Side-chain swaps in a minibinder against a carboxymuconolactone decarboxylase family protein

The target is a carboxymuconolactone decarboxylase family protein from Actinomycetes.

Target sequence: MPDSPVLRPLPPDALDEEQLALYEAILGGRTAMTAHTALTDETGALRGPFDPVLRTPAVGEAIQQLGLALRHQTSLSPRVTETVVLTTAVHYGAEFEWYAHAAIVRSQQLFDEPELGRIRAGEPPADPELATAWRTAHAILAGTRLPVEISDAAVETWGERGLVEITALVGHYSHLALLMLALGIEPPE

Starting binder sequence: MDVLGSDEEEFNKFLKEYEKLSLEELIEKMKEVIKEAKENPSLEQVNQLAAIYHLADEAMYYQGEKQTPEQIKTAYEAYDVFLETKRKLRQ

Predicted complex (target, then binder):
Amino acid sequence: MPDSPVLRPLPPDALDEEQLALYEAILGGRTAMTAHTALTDETGALRGPFDPVLRTPAVGEAIQQLGLALRHQTSLSPRVTETVVLTTAVHYGAEFEWYAHAAIVRSQQLFDEPELGRIRAGEPPADPELATAWRTAHAILAGTRLPVEISDAAVETWGERGLVEITALVGHYSHLALLMLALGIEPPE
Amino acid sequence: MDVLGSDEEEFNKFLKEYEKLSLEELIEKMKEVIKEAKENPSLEQVNQLAAIYHLADEAMYYQGEKQTPEQIKTAYEAYDVFLETKRKLRQ
């Protein structure tokens, strides 16, 4: 039986004015995501990393805005984006992060179950662009200067802009993974 | 969803009304509703913006439609106006 989370979820009726404003901003920017994975539980409390940040609304707003920018304002395809996010989730063993983003991949048919299975197992995808994304994310997660063959391939494929955007994806989802792991946040049963 | 400041029934009505619009047409509708909401804010515009933003977000992210910098800027303005209008109506 999994342990209880470190923080008890905050249903919307328990939020003060500043917390409620953040709650509404998070949901309002992600209404399309609810077609693919539930953002709230049966009490209306936010799932995943979104509930904890309600306790620090100003910082939470910056965090959630970065997430929106990484979804809407990058040069990267959804296929590349989700490969990078899923690779990051596997690196940390962040089960909620895997759950949420695998659901997106499946509902939008971004890539198939064999590709998901490879990433889950810590293996490169078969599709060449996804494999390059996987290798790039994996190298960033190693925490050292990128090998020249990795940075050259990334720049050739996505430009300098795309390489920086992949580093931002890895950094953001590493942060969310650590937050969820530290606070014991797991997928719904 | 009541928390979004929109009646689920009215939100779904606008989703159905706008579901056939292209991304370009959704962006143009956003501009119209943004202007109206700034001049005469109402719950109707809150529901309109929520639905339009939902459909644009689906097109841009989940269906992989590439958007221009201007379209991105407009979508972000629609999101901001949605939140601002909702806050004004709650006062």

Every structure and outcome here is computed, and none rests on a measurement.

Design 1 tries Q48K, Y53W, G64K and F82L; modelled binding rises sharply over that of the start, which cannot be placed reliably on the target. Trp53, in binder helix 3, hydrogen-bonds to the backbone of target Gly28 and lies against His72. In the following binder loop, Lys64 hydrogen-bonds to target Thr74 and the Leu76 backbone. Binder Lys48 (helix 3) and Leu82 (helix 4) make no steady target contact. The gain belongs to the swaps as a set, and this design becomes the parent, the best so far and the base for further swaps.

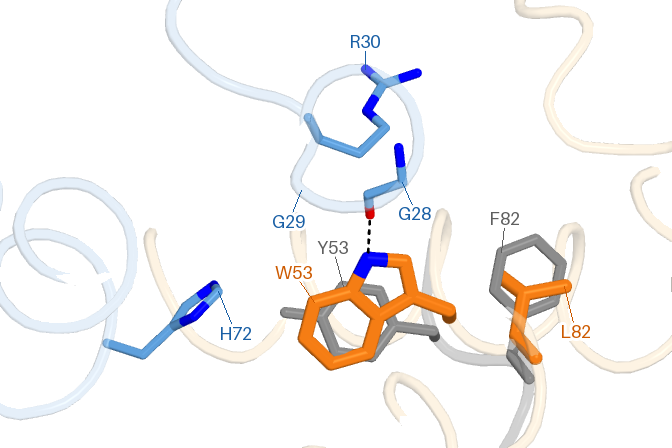
Y53W and F82L with target Gly28, Gly29, Arg30 and His72, showing old side chains in gray, new ones in orange and target residues in blue. Each close-up shows one of several predicted models, with close polar atoms joined by dashes; only those that persist from model to model count as bonds in the text.

Should the binder carry Y62H (design 2), its predicted affinity falls far below the parent's. Tyr62 in helix 3 rests against target Pro78, Ile104 and Gln108, whereas the variant has no dependable binding mode. The smaller, more polar histidine probably covers this largely nonpolar patch poorly. The parent stands.

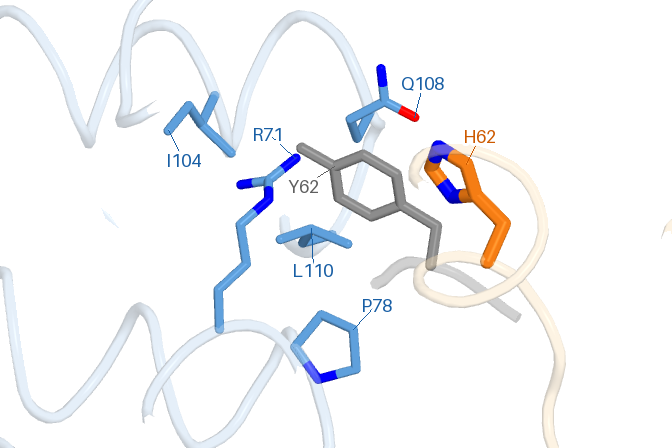
Y62H laid onto the parent's pose, with target Pro78, Ile104 and Gln108.

In the W53Y variant, design 3, modelled binding is weaker than in the parent. Tyrosine loses the hydrogen bond to target Gly28 and only grazes Gly28, Gly29, Thr31 and His72. Binder Met60 also loses its packing with target His72, and binder Tyr76 its hydrogen bond there, though Tyr76 now meets target Gln73. This reversal isolates a benefit of tryptophan, whose larger ring may better span the gap between the target's glycine loop and His72. Trp53 stays.

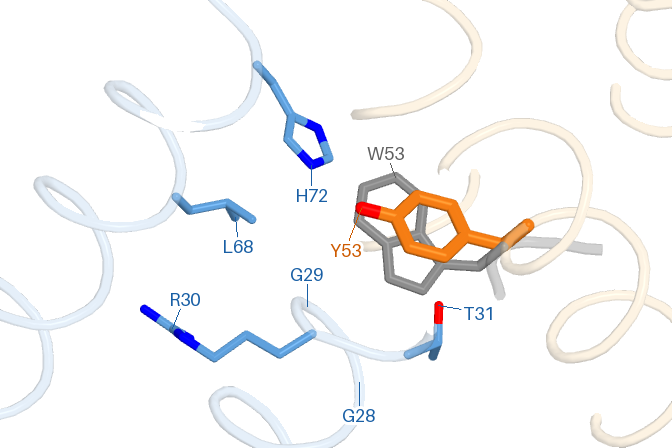
W53Y with target Gly28, Gly29, Thr31 and His72.

The predicted effect of W53Y, M60H, K64G and L83Y together (design 4) is strongly negative. In the parent, Trp53 and Met60 of helix 3 meet target His72, Lys64 bonds to target Thr74 and Leu76, and Leu83 of helix 4 lies on target Glu24 and Ala25. The variant cannot be docked with confidence. W53Y alone costs less, so the other swaps probably add to the damage. None is kept.

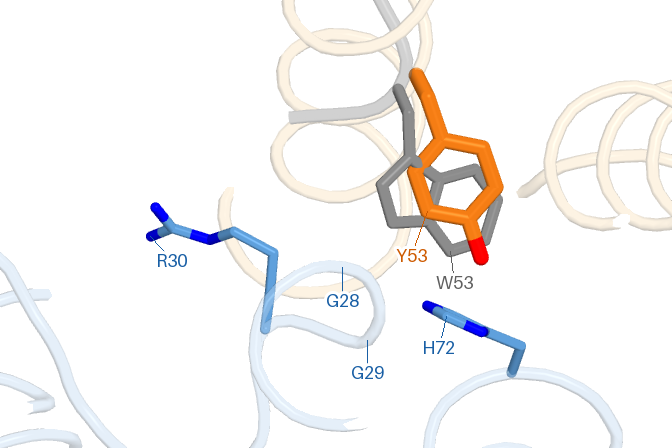
W53Y from design 4 laid onto the parent's pose, with target Gly28, Gly29, Arg30 and His72.

With K86L (design 5), computed affinity improves over the parent. Lys86 in helix 4 packs against target Glu24 and forms a salt bridge with it. Leucine keeps only the packing, while binder Val3 gains contact with target Tyr23 and Leu27. An exposed salt bridge often contributes little because water competes for both charges, so a helix-favoring nonpolar residue may serve better here. This design becomes the parent.

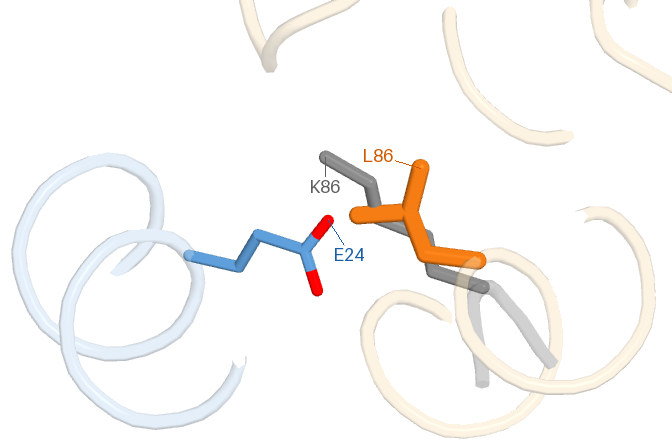
K86L with target Glu24.

Under L4V (design 6), expected affinity holds about steady. Leu4, in the binder's N-terminal loop, touches target Glu24 and Leu27. The shorter valine holds neither, and binder Val3 also loses target Leu27, suggesting that this packing matters little. The swap is not adopted.

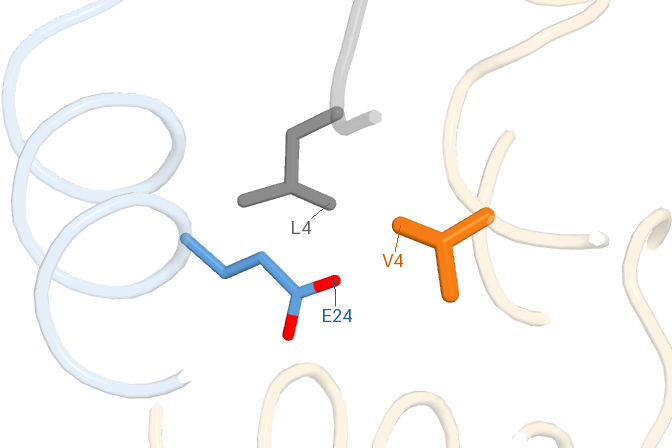
L4V with target Glu24, the parent laid onto the new pose.

Design 7 tries D57T, K64I, L83R and L86A; modelled binding drops steeply. In the parent, Asp57 of helix 3 forms a salt bridge with target Arg71 and a hydrogen bond to His72. The swaps remove that charge and the hydrogen-bonding amine of Lys64, and replace the leucines lying on target Glu24. No reliable pose remains, and the loss cannot be assigned to any one swap. The parent is unchanged.

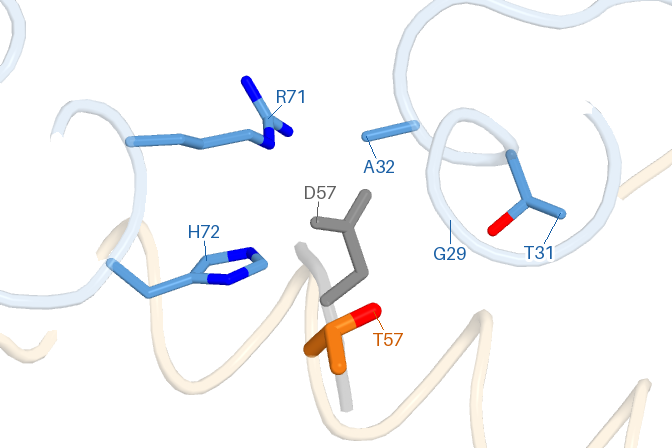
D57T laid onto the parent's pose, with target Ala32, Arg71 and His72.

Should the binder carry Q71F (design 8), its predicted affinity rises greatly. Neither glutamine nor phenylalanine at this helix 4 position touches the target steadily, so direct contacts do not explain the gain. The pose shifts: binder Ser6 now hydrogen-bonds to the backbone of target Gly29, and binder Phe11 meets target Arg30. Meanwhile binder Val3 leaves target Tyr23, and both Val3 and Leu4 leave target Leu27. The ring may act through packing within the binder. This design becomes the parent.

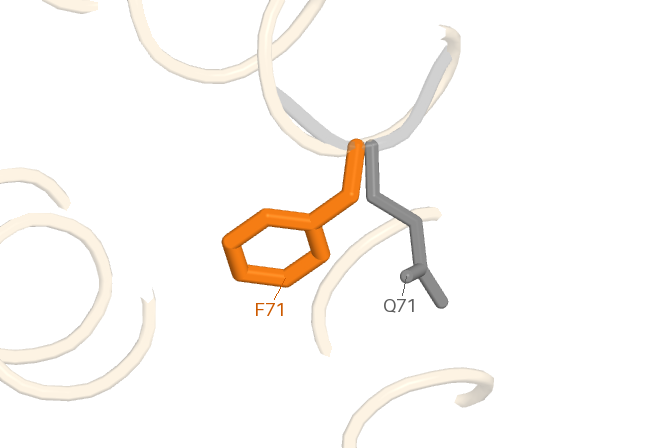
Q71F, with no target residue near enough to be drawn.

In the E8H variant, design 9, modelled binding is about as strong as in the parent. Position 8, in helix 1, has no lasting target contact with either side chain. Losses elsewhere, including binder Val3 on target Pro12 and binder Leu82 on target Gly28, carry no evident cost. Glu8 is retained.

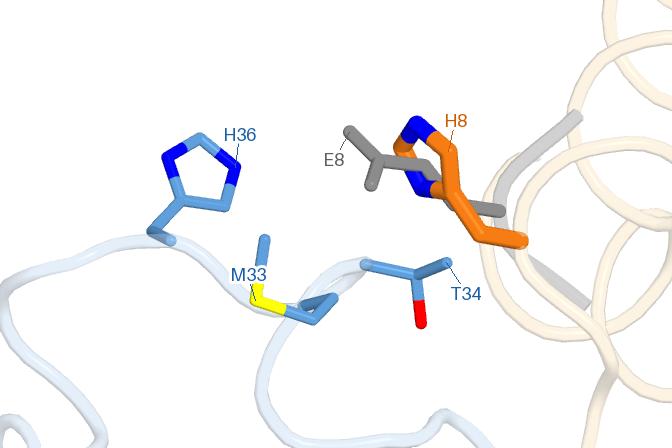
E8H with target Met33, Thr34 and His36.

The computed effect of L83G (design 10) on binding is strongly negative. Leu83 sits against Glu24 and Ala25 on a target helix, and with glycine the binder's placement becomes uncertain. Glycine removes the packing side chain and may also loosen helix 4. Leu83 stays.

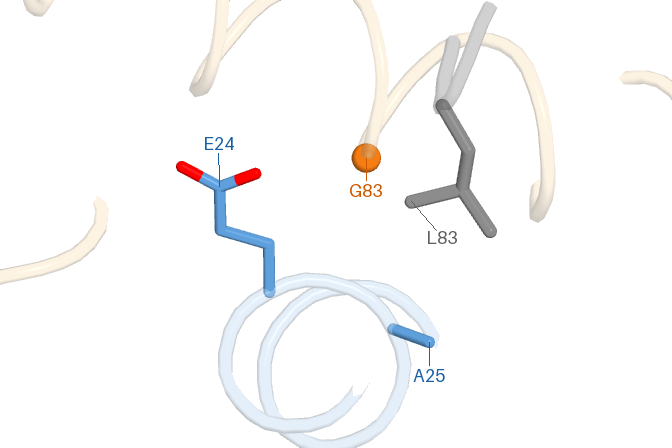
L83G with target Glu24 and Ala25.

With A51V, M60R, K64G and R90Y (design 11), predicted affinity is greatly diminished, and no trustworthy pose emerges. In the parent, Ala51 of helix 3 has no steady target contact, Met60 lies on target His72, and Lys64 hydrogen-bonds to target Arg71, Thr74 and Leu76. Arg90 of helix 4 touches target Leu20 and forms a salt bridge with Glu24. Lost polar bonds or a new positive charge near target Arg71 could each contribute. All four swaps are discarded.

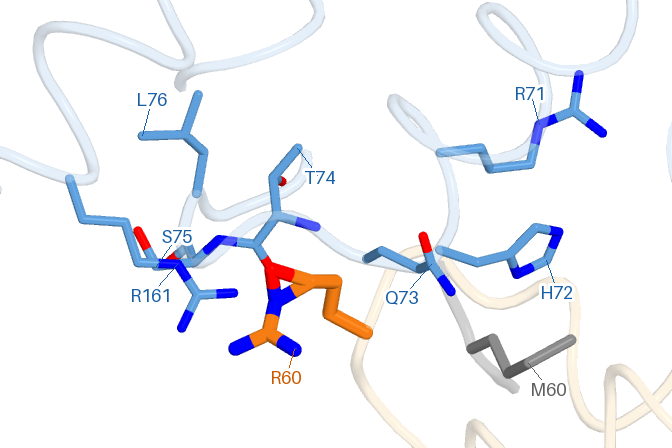
M60R with target Arg71, His72, Gln73 and Thr74.

Under E8S (design 12), expected affinity is essentially unchanged. Serine, like glutamate, makes no steady target contact, but the pose shifts. Binder Ser6 and Phe11 release target Gly29 and Arg30, while binder Trp53 and His54 gain hydrogen bonds to the target's Gly29 backbone and Thr31, respectively. This target loop seems to accept either arrangement. The parent is kept.

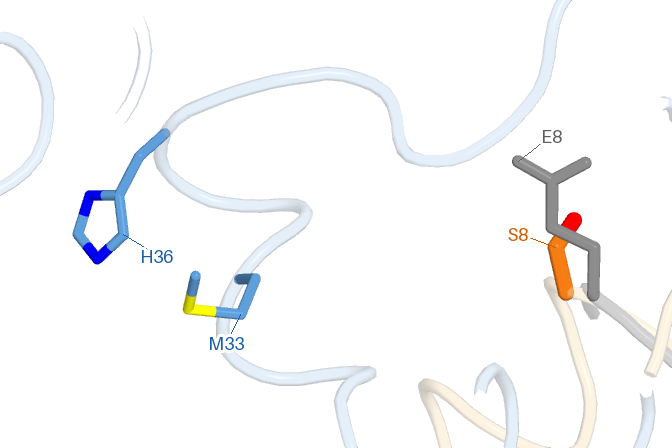
E8S with target Met33 and His36.

Design 13 tries Y61F; modelled binding holds about steady. Tyr61 in helix 3 packs against target Arg71, Pro78 and Thr81 and hydrogen-bonds to Glu82. Phenylalanine preserves the packing without the bond, which suggests that the ring matters more than its hydroxyl. The swap is not carried forward.

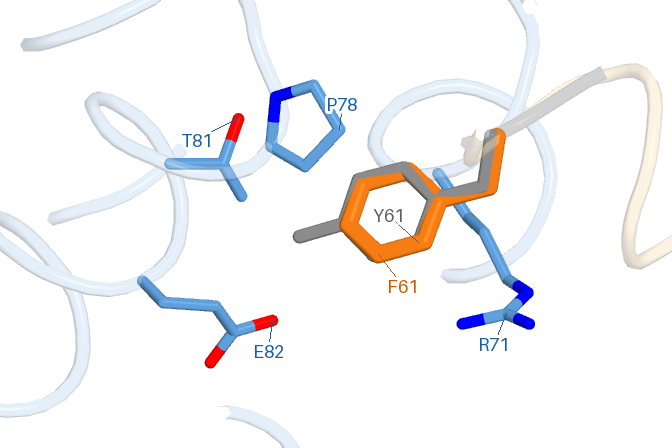
Y61F with target Arg71, Pro78, Thr81 and Glu82.

Should the binder carry V3F, G5L, Y76K and L82Q (design 14), its predicted affinity falls sharply. In the parent's N-terminal loop, Val3 touches target Pro12 and Gly5 skims target Gly29 and Thr31. In helix 4, Tyr76 packs and hydrogen-bonds with target His72, and Leu82 covers target Gly28. The variant has no well-defined pose, perhaps because the loop is crowded or helix 4 loses its packing. The parent stands.

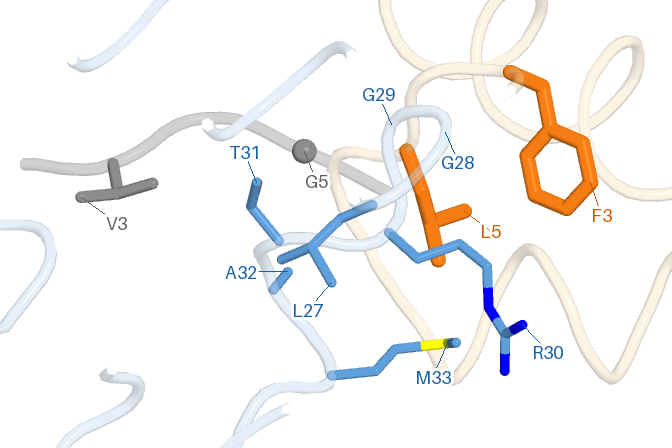
V3F and G5L laid onto the parent's pose, with target Leu27 through Met33.

In the Y76F variant, design 15, modelled binding is far weaker than in the parent. Phe76 packs against target His72 and Gln73 but cannot make tyrosine's hydrogen bond to His72. The binder shifts, its Leu4 and Trp53 engaging target Gly28 as its Ser6 and Phe11 leave target Gly29 and Arg30. Design 12 tolerates those same departures, so the missing hydroxyl is the likelier cause. Tyr76 stays.

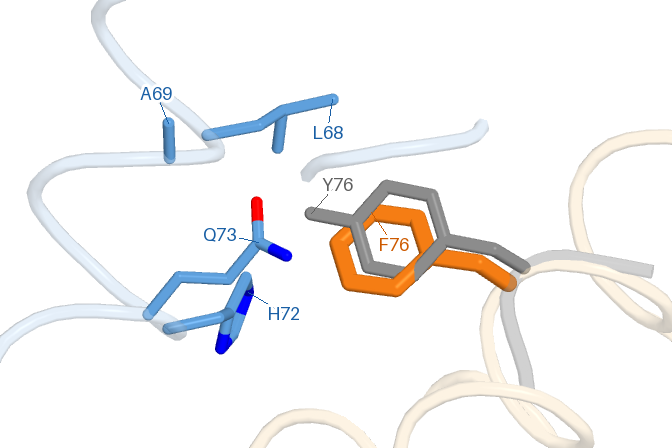
Y76F with target Leu68, Ala69, His72 and Gln73.

The predicted effect of D57W (design 16) is strongly negative. Tryptophan keeps aspartate's packing and hydrogen bonding with target His72 and reaches Gly29, Ala32 and Met33, but loses the salt bridge and packing with Arg71. The pose shifts, again at the expense of binder Ser6 and Phe11 contacts. Added bulk apparently cannot replace a small acid paired with the target's arginine. Asp57 is retained.

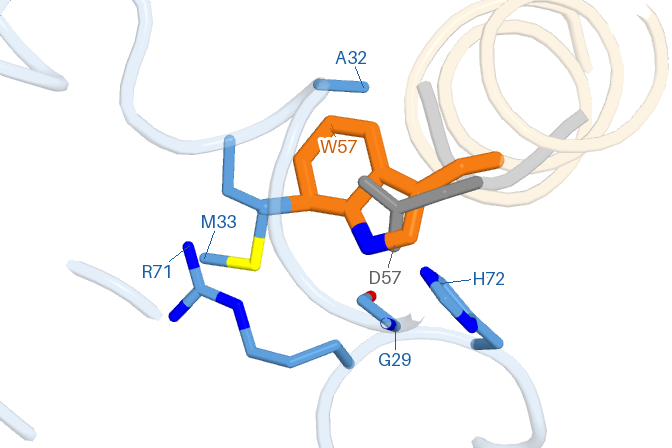
D57W with target Gly29, Ala32, Met33, Arg71 and His72.

With L4Y (design 17), computed affinity stays near the parent's. Leu4 makes a backbone hydrogen bond to target Thr31, whereas Tyr4 lies against target Glu24, and binder Val3 loses target Pro12. As with L4V, the position appears tolerant. The swap is not adopted.

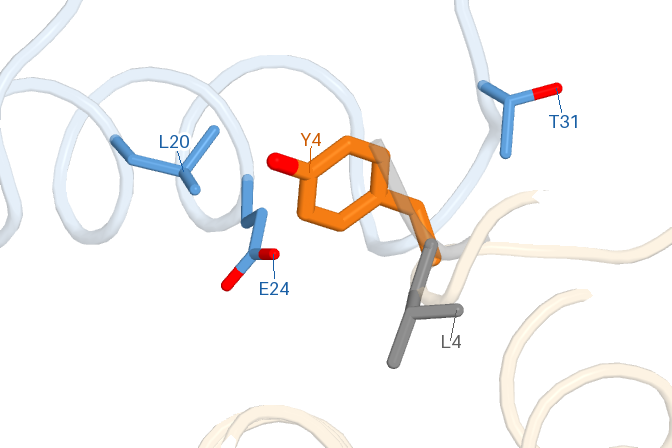
L4Y with target Leu20, Glu24 and Thr31.

The best overall is design 8, carrying Q48K, Y53W, G64K, Q71F, F82L and K86L. It is predicted to bind far better than the start, with a confidently modelled interface.

Final binder sequence: MDVLGSDEEEFNKFLKEYEKLSLEELIEKMKEVIKEAKENPSLEQVNKLAAIWHLADEAMYYQKEKQTPEFIKTAYEAYDVLLETLRKLRQ

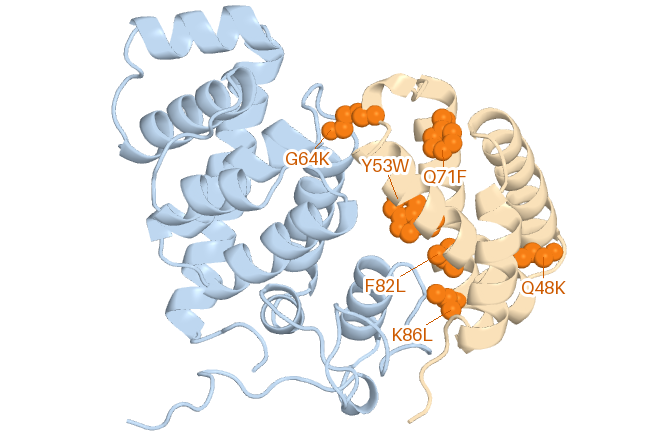
The whole final complex, with the target pale blue, the binder pale orange and side chains that differ from the start as orange spheres.

The predictions favor a binder whose helices 3 and 4 close around target Arg71 and His72. Single swaps support tryptophan at binder position 53, a small acid at 57 and a tyrosine, hydroxyl included, at 76. They also support Tyr62 against target Pro78 and Ile104, and leucines at 83 and 86 against the target helix bearing Glu24. Binder position 61 accepts tyrosine or phenylalanine, and Phe71 is favored despite having no steady target contact. Binder Met60, Lys64 and Arg90 supply packing, hydrogen bonds and a salt bridge, respectively, but are changed only alongside other residues. Binder Tyr79, which meets target Ala25, Gln64 and Leu68, is untested, and positions 4 and 8 tolerate the swaps tried.

The predictions disfavor smaller rings at binder positions 53 and 62, glycine at 83, loss of the hydroxyl at 76, and a bulky aromatic in place of the acid at 57, even when it brings new contacts.